A nanobody against a Streptomyces RelE/ParE family toxin

The target was a RelE/ParE family toxin from a Streptomyces type II toxin-antitoxin system, possibly one domain of the protein.

Target sequence: MTATAPGYTHVFSVEARAEYQGLSPQDRALVDMAVGLLEKDPYPDKGTAPEGPDARRAFINGDLSLRYGVHRHHLVIAEINGRADRDFLFGSDR

Its site comprised a helix bearing Leu30, Met33 and Leu37, a loop running from Asp41 to Gly47, and a strand from Ala58 to Asn61 leading into Gly62. The binder was a nanobody of 114 residues, numbered sequentially rather than by an antibody scheme.

Starting nanobody: QVQLVETGGGLVQPGGSLRLSCTASGFTDNQFLRTWYRQAPGKQRELVAVILRSSTNGNYTDSVRGRFTISRDNTKNMVYLQMNSLKPEDTAVYYCNVPDTTSWGQGTQVTVSS

Computed backbone of the complex, before any changes:
């Protein structure tokens, strides 16, 4: 039985995994759900933009974005940029 | 500046249905993801459902999967949440959001009670 469309499997870079672990549980859930949608369609018509020749940026909410790329069967999450990282560094979240 | 207005909440008995609407204005064309959250009394705001701007299928938290359906109308900048088989645990203020803002609307209250 063949699948209707090939899916991608995501992997986090070392940097992105560290950023992911630093997110709140709520933001991790949002990233998980958004990555699941990108695994099925890494090139949405709108809402993502090229960021150099091999990467794209997806804006998850007003605080979060992902830098990602497709390599063979993998959706590589290269960066997760979020307000939680800025707030942690400047102390507004504690 | 982005403005978000949630409507459609109300008081309903368990097993009932409600359809929430979200009007968004002032946002840019960078709207990858449309989102519903909810916040029950004394709890943190939690994710409920997401949908891509370009898709008819959404993704959901486990507690609502099969009961709630997220949809959108891009020409009207609307997103909807159809809520069926409502349970007391669904009682919360429901909020929508878009990637263009960190601001929240007033939300719409959903109360599921006998």

All structures and outcomes here were computed, and none came from an assay. Each variant was compared with the template, the best design up to that point.

Proline in place of Leu33 in CDR1, with lysine in place of Arg53 in CDR2, left the predicted hold on the target looser. Leu33 had packed on target Ile60, and Arg53 had rested against the like-charged target Lys46. The variant had no reliable pose, so its contacts could not explain the loss.

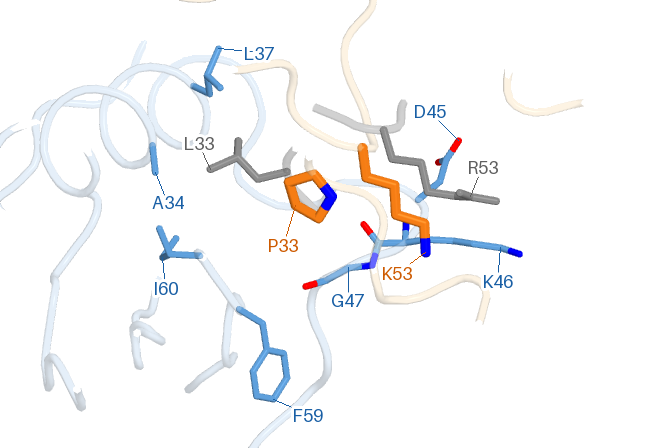
Proline in place of Leu33 and lysine in place of Arg53, overlaid on the earlier pose near target Ile60 and Lys46, with old side chains gray, new ones orange and target residues blue. Dashes in these pictures mark polar contacts in a single prediction; the text goes by what most predictions agree on, which may be fewer bonds.

Isoleucine in place of Val50 and phenylalanine in place of Asn59, both in CDR2, were likely a setback. Both original residues had packed on target Met33 and Leu37, and Asn59 had also hydrogen-bonded to the Met33 backbone. No dependable pose emerged. Phenylalanine cannot form that side-chain bond, though either mutation could have been responsible.

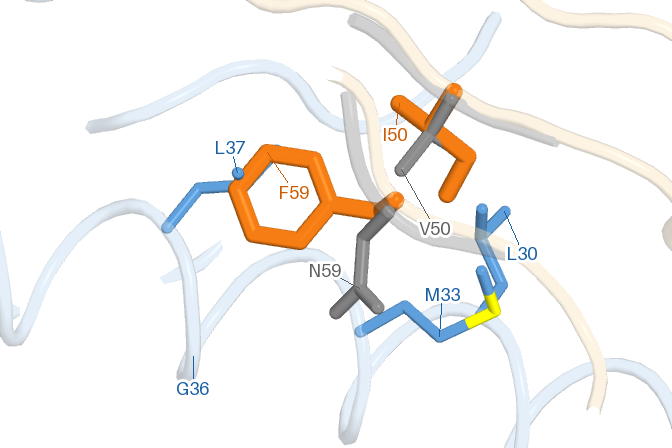
Isoleucine in place of Val50 and phenylalanine in place of Asn59, overlaid on the earlier pose near target Met33 and Leu37.

Taken together, glutamine in place of Leu52 in CDR2 and glycine in place of Asn59 appeared to disfavor predicted binding. The pose was uncertain. One mutation put a polar group where leucine had touched target Leu37, and the other removed the side chain facing target Met33, so either might have hurt.

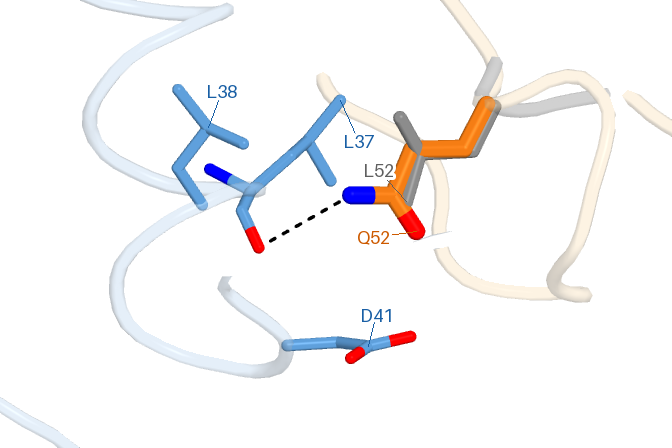
Glutamine in place of Leu52, with target Leu37, Leu38 and Asp41.

With leucine in place of Phe32 in CDR1, the predicted strength of binding grew greatly. The phenylalanine had spread across target Leu38, Pro44, Gly47, Thr48 and Ala58 through Ile60. Leucine kept Pro44 and Gly47 and formed a backbone-to-backbone hydrogen bond with target Phe59, while binder Leu52 reached target Asp41. The smaller hydrophobic side chain may have let CDR1 settle against the strand. This variant became the template.

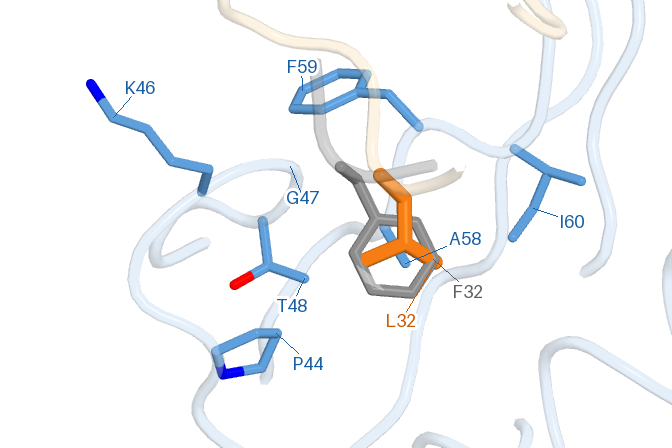
Leucine in place of Phe32, with target Pro44, Gly47 and Phe59.

Leucine in place of Ile51 in CDR2 loosened the modelled hold. Both side chains only grazed target Leu37, so the contacts did not account for the difference.

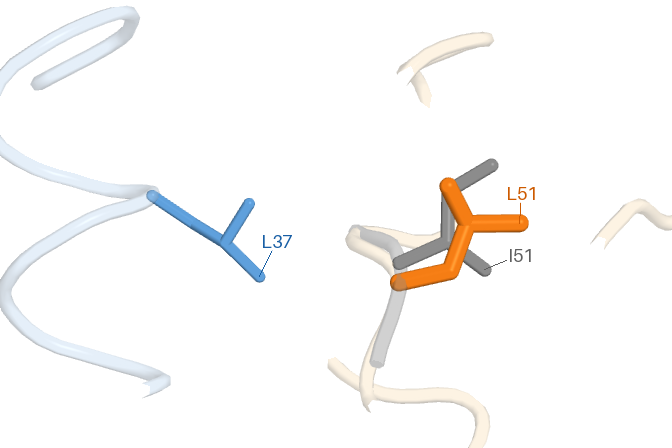
Leucine in place of Ile51, with target Leu37.

Tyrosine in place of Leu52, with leucine in place of Asn59, was likely a major setback. The variant could not be placed with confidence. Tyrosine may have crowded the spot by target Leu37 and Asp41, and leucine could not supply the hydrogen bond to target Met33.

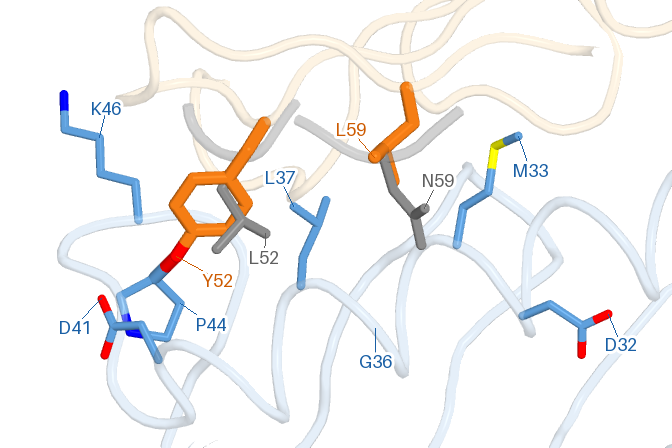
Tyrosine in place of Leu52 and leucine in place of Asn59, with target Met33, Leu37 and Asp41.

On its own, valine in place of Gln31 in CDR1 appeared neutral for predicted binding. Glutamine had only brushed target Lys46, Gly47 and Phe59, and valine brushed the first two. Binder Asn30 gained a backbone hydrogen bond with target Gly47, and binder Leu33 packed on target Ile60, but without net benefit. The template stood.

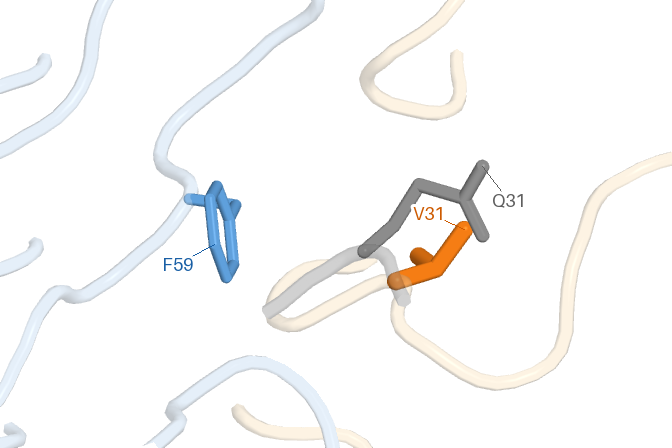
Valine in place of Gln31, with target Phe59.

With glutamine in place of Leu32 and glycine in place of Leu52, the predicted strength of binding shrank sharply. No reliable pose was found. The pair removed hydrophobic side chains from beside target Pro44 and Leu37 at once, a plausible cause that could not be divided between them.

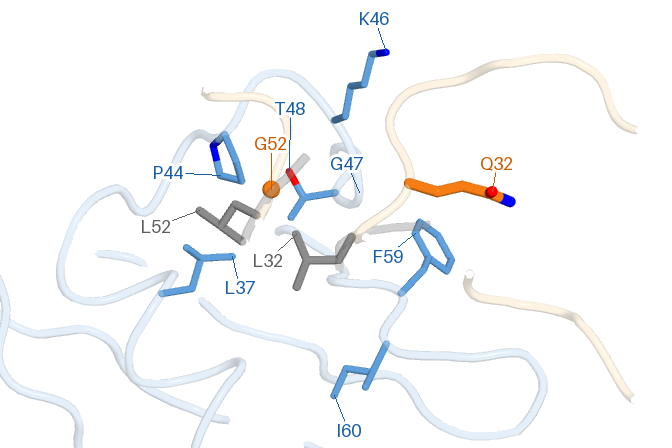
Glutamine in place of Leu32 and glycine in place of Leu52, with target Leu37, Pro44 and Gly47.

Glutamine in place of Leu32, with arginine in place of Pro99 in CDR3, left the predicted hold much looser. Glutamine lay against target Asn61, giving up Pro44, Gly47 and the bond to Phe59. Arginine kept the backbone bond to target Gly62 but lost the packing on Asn61. Binder Leu33 gained packing and a backbone bond with target Ile60, while binder Leu52 left target Asp41. CDR1 seemed to have shifted along the strand, perhaps because a polar residue suited the leucine's niche poorly, though arginine may have contributed.

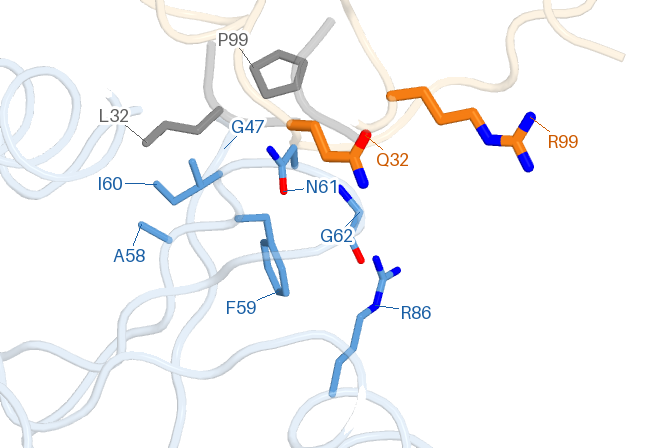
Glutamine in place of Leu32 and arginine in place of Pro99, with target Gly47, Phe59, Asn61 and Gly62.

Asparagine in place of Ser54 and proline in place of Gly58, both in CDR2, were likely a large step back. Ser54 had packed on target Asp45 and hydrogen-bonded to its backbone, whereas Gly58 had scarcely met target Leu37. The new pose was unresolved. A disturbed hydrogen bond or a loop strained by proline could each explain the result.

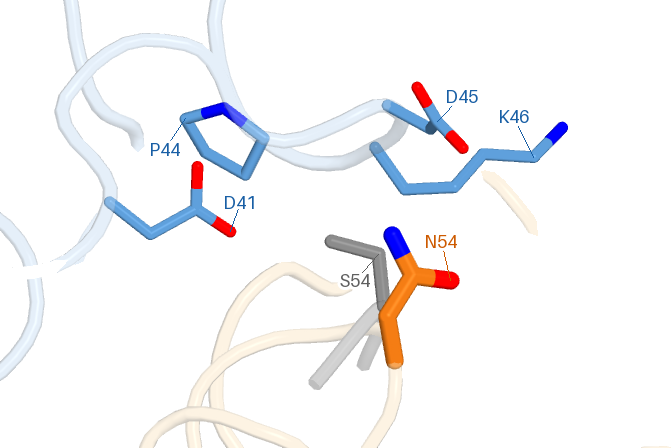
Asparagine in place of Ser54, overlaid on the earlier pose near target Asp45 and Lys46.

Taken alone, leucine in place of Asn59 appeared to disfavor predicted binding strongly, and left no dependable pose. Leucine is close to asparagine in size and might have suited target Met33 and Leu37, so the result pointed to the lost hydrogen bond. This mutation could by itself have explained the earlier decline when it was paired with tyrosine at position 52.

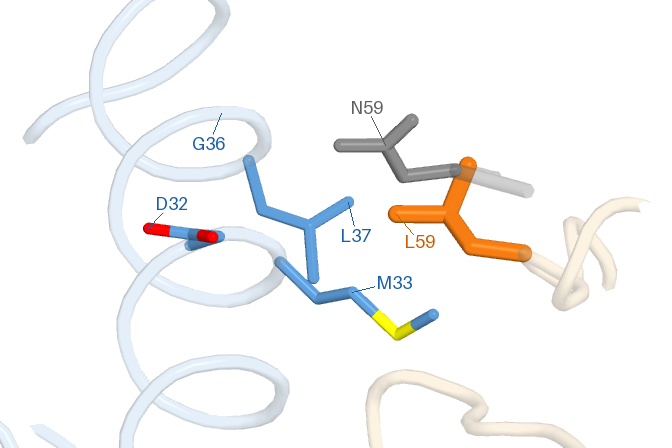
Leucine in place of Asn59, with target Met33 and Leu37.

With tryptophan in place of Arg53, the predicted strength of binding persisted. Arginine had packed on target Lys46, while tryptophan found no lasting partner. Binder Leu32, Leu33 and Thr102 picked up target Thr48, Ile60 and Gly62, respectively. The arginine seemed dispensable, but the template was kept.

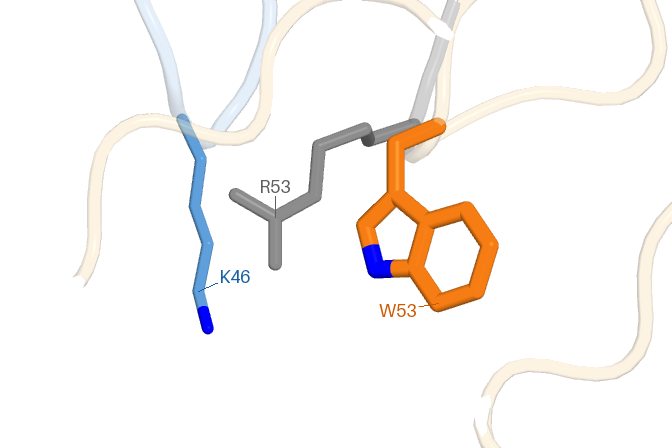
Tryptophan in place of Arg53, with target Lys46.

Aspartate in place of Asn59 left the modelled hold looser. It still packed on target Met33 but lost Leu37 and the hydrogen bond. Binder Val50, Leu52 and Pro99 lost target Leu37, Asp41 and Asn61, respectively, although binder Gln31 gained Asn61. Aspartate has the shape of asparagine without its amide donor, which suggested that the target backbone needed a donor here.

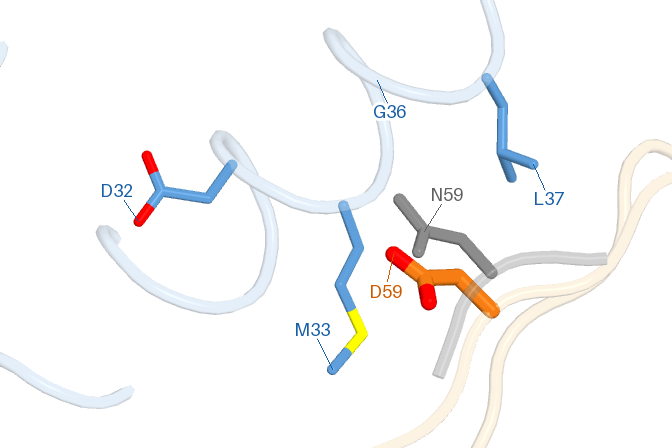
Aspartate in place of Asn59, with target Asp32, Met33 and Leu37.

Tyrosine in place of Ser55 in CDR2 was likely a severe setback. Serine had hardly reached target Asp41, and tyrosine packed on both Asp41 and Pro44. However, binder Val50 lost target Leu37 and binder Leu52 lost Asp41. The ring may have propped CDR2 away from the helix.

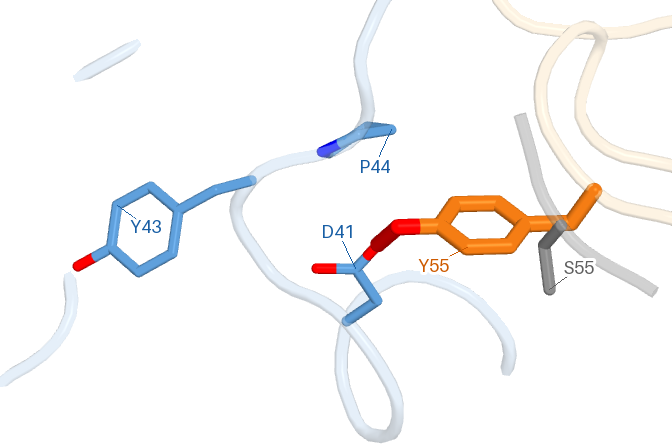
Tyrosine in place of Ser55, with target Asp41, Tyr43 and Pro44.

Together, tryptophan in place of Leu32 and leucine in place of Gly58 appeared to disfavor predicted binding heavily. No pose could be trusted. Tryptophan may have overfilled the space by target Pro44 and Gly47, consistent with leucine outdoing phenylalanine there, but losing the flexible glycine could also have mattered.

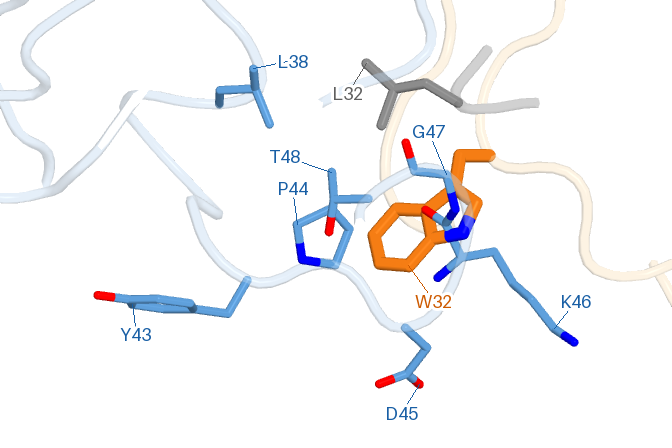
Tryptophan in place of Leu32, overlaid on the earlier pose near target Leu38, Pro44 and Gly47.

With glycine in place of Pro99 and proline in place of Thr101, both in CDR3, the predicted strength of binding grew. Glycine kept the backbone bond to target Gly62 but gave up packing on Asn61. The new proline packed on both, where threonine had only skimmed Gly62. Moving the rigid residue may have fitted the loop better to the end of the strand, though neither mutation was tested alone. Both were carried into the template.

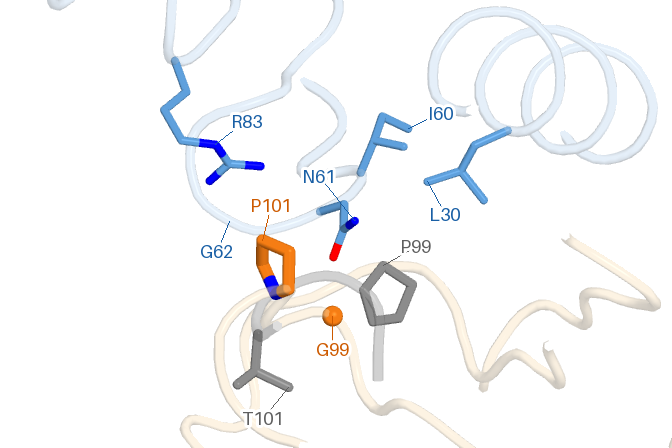
Glycine in place of Pro99 and proline in place of Thr101, with target Asn61 and Gly62.

Serine in place of Arg53 left the predicted hold tighter. Arginine had put a positive charge beside target Lys46, which serine hardly touched. Binder Ser54 now packed on Lys46 and hydrogen-bonded to its backbone, and binder Gln31 bonded to the target Gly62 backbone, while binder Leu33 lost target Ala34. Since the uncharged tryptophan had brought no gain on the previous template, small size probably mattered along with relief of repulsion. This variant became the template.

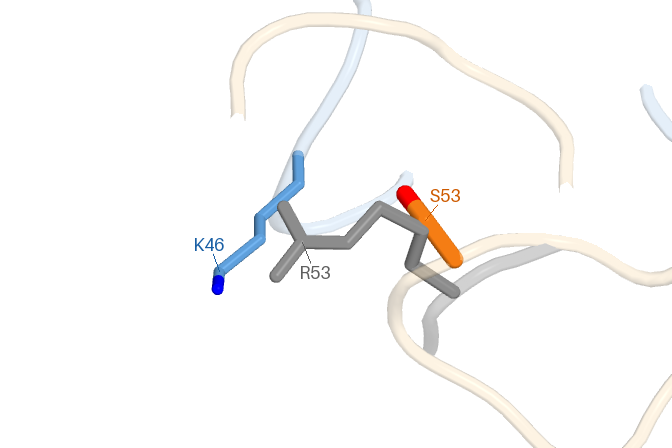
Serine in place of Arg53, with target Lys46.

Leucine in place of Gln31 was likely a wash. It kept the packing on target Phe59 and traded the bond to Gly62 for contact with Asn61. Binder Leu32 and Pro101 gained target Ile60 and Asp63, respectively. The changes seemed to balance, and glutamine was retained.

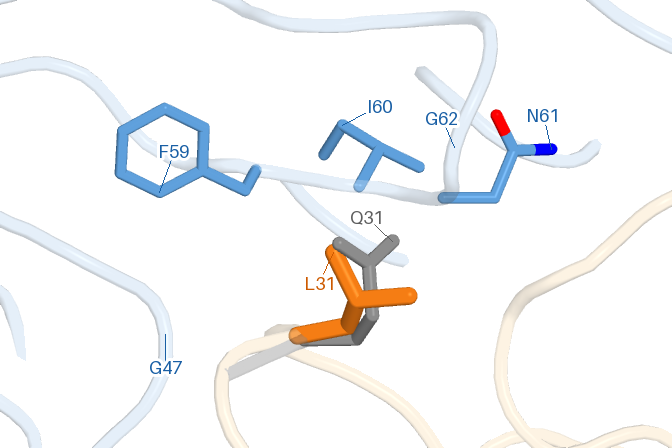
Leucine in place of Gln31, with target Phe59, Asn61 and Gly62.

The best design overall carried Leu32, Ser53, Gly99 and Pro101. It had a confidently modelled interface and was predicted to bind far better than the starting nanobody.

Final nanobody: QVQLVETGGGLVQPGGSLRLSCTASGFTDNQLLRTWYRQAPGKQRELVAVILSSSTNGNYTDSVRGRFTISRDNTKNMVYLQMNSLKPEDTAVYYCNVGDPTSWGQGTQVTVSS

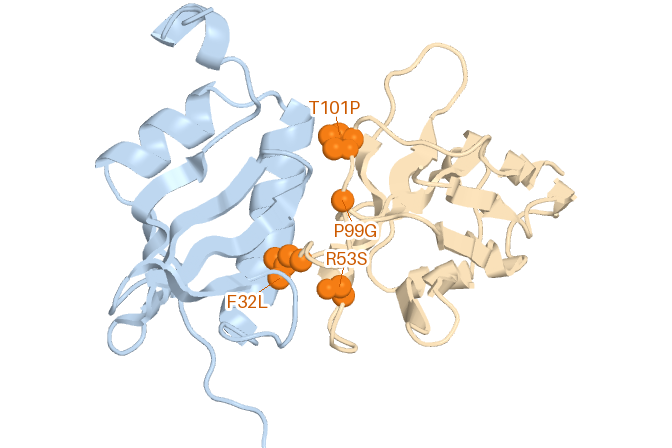
The whole final complex, with the target pale blue, the binder pale orange and side chains that differ from the start as orange spheres.

Along the target helix, the predictions favored aliphatic side chains at binder positions 47, 50 and 52 covering Met33 and Leu37, with asparagine at binder position 59 bonding to the Met33 backbone. Between the target loop and strand, they favored a medium-sized hydrophobic residue, binder Leu32, whose backbone paired with target Phe59. Around target Asp45 and Lys46, they favored small, uncharged serines at binder positions 53 and 54, while binder Asp29, never varied, formed a salt bridge with Lys46. Binder Gly99 and Pro101 together suited target Asn61 and Gly62, and binder position 31 tolerated glutamine, valine or leucine.

The predictions argued against an aromatic ring at binder position 32 or 55, against replacing Asn59 with a hydrophobic or acidic residue, and against swapping Ile51 for leucine. Less certainly, because those mutations came in pairs, they also disfavored a polar residue at binder position 32 and replacement of binder Leu52 or Gly58.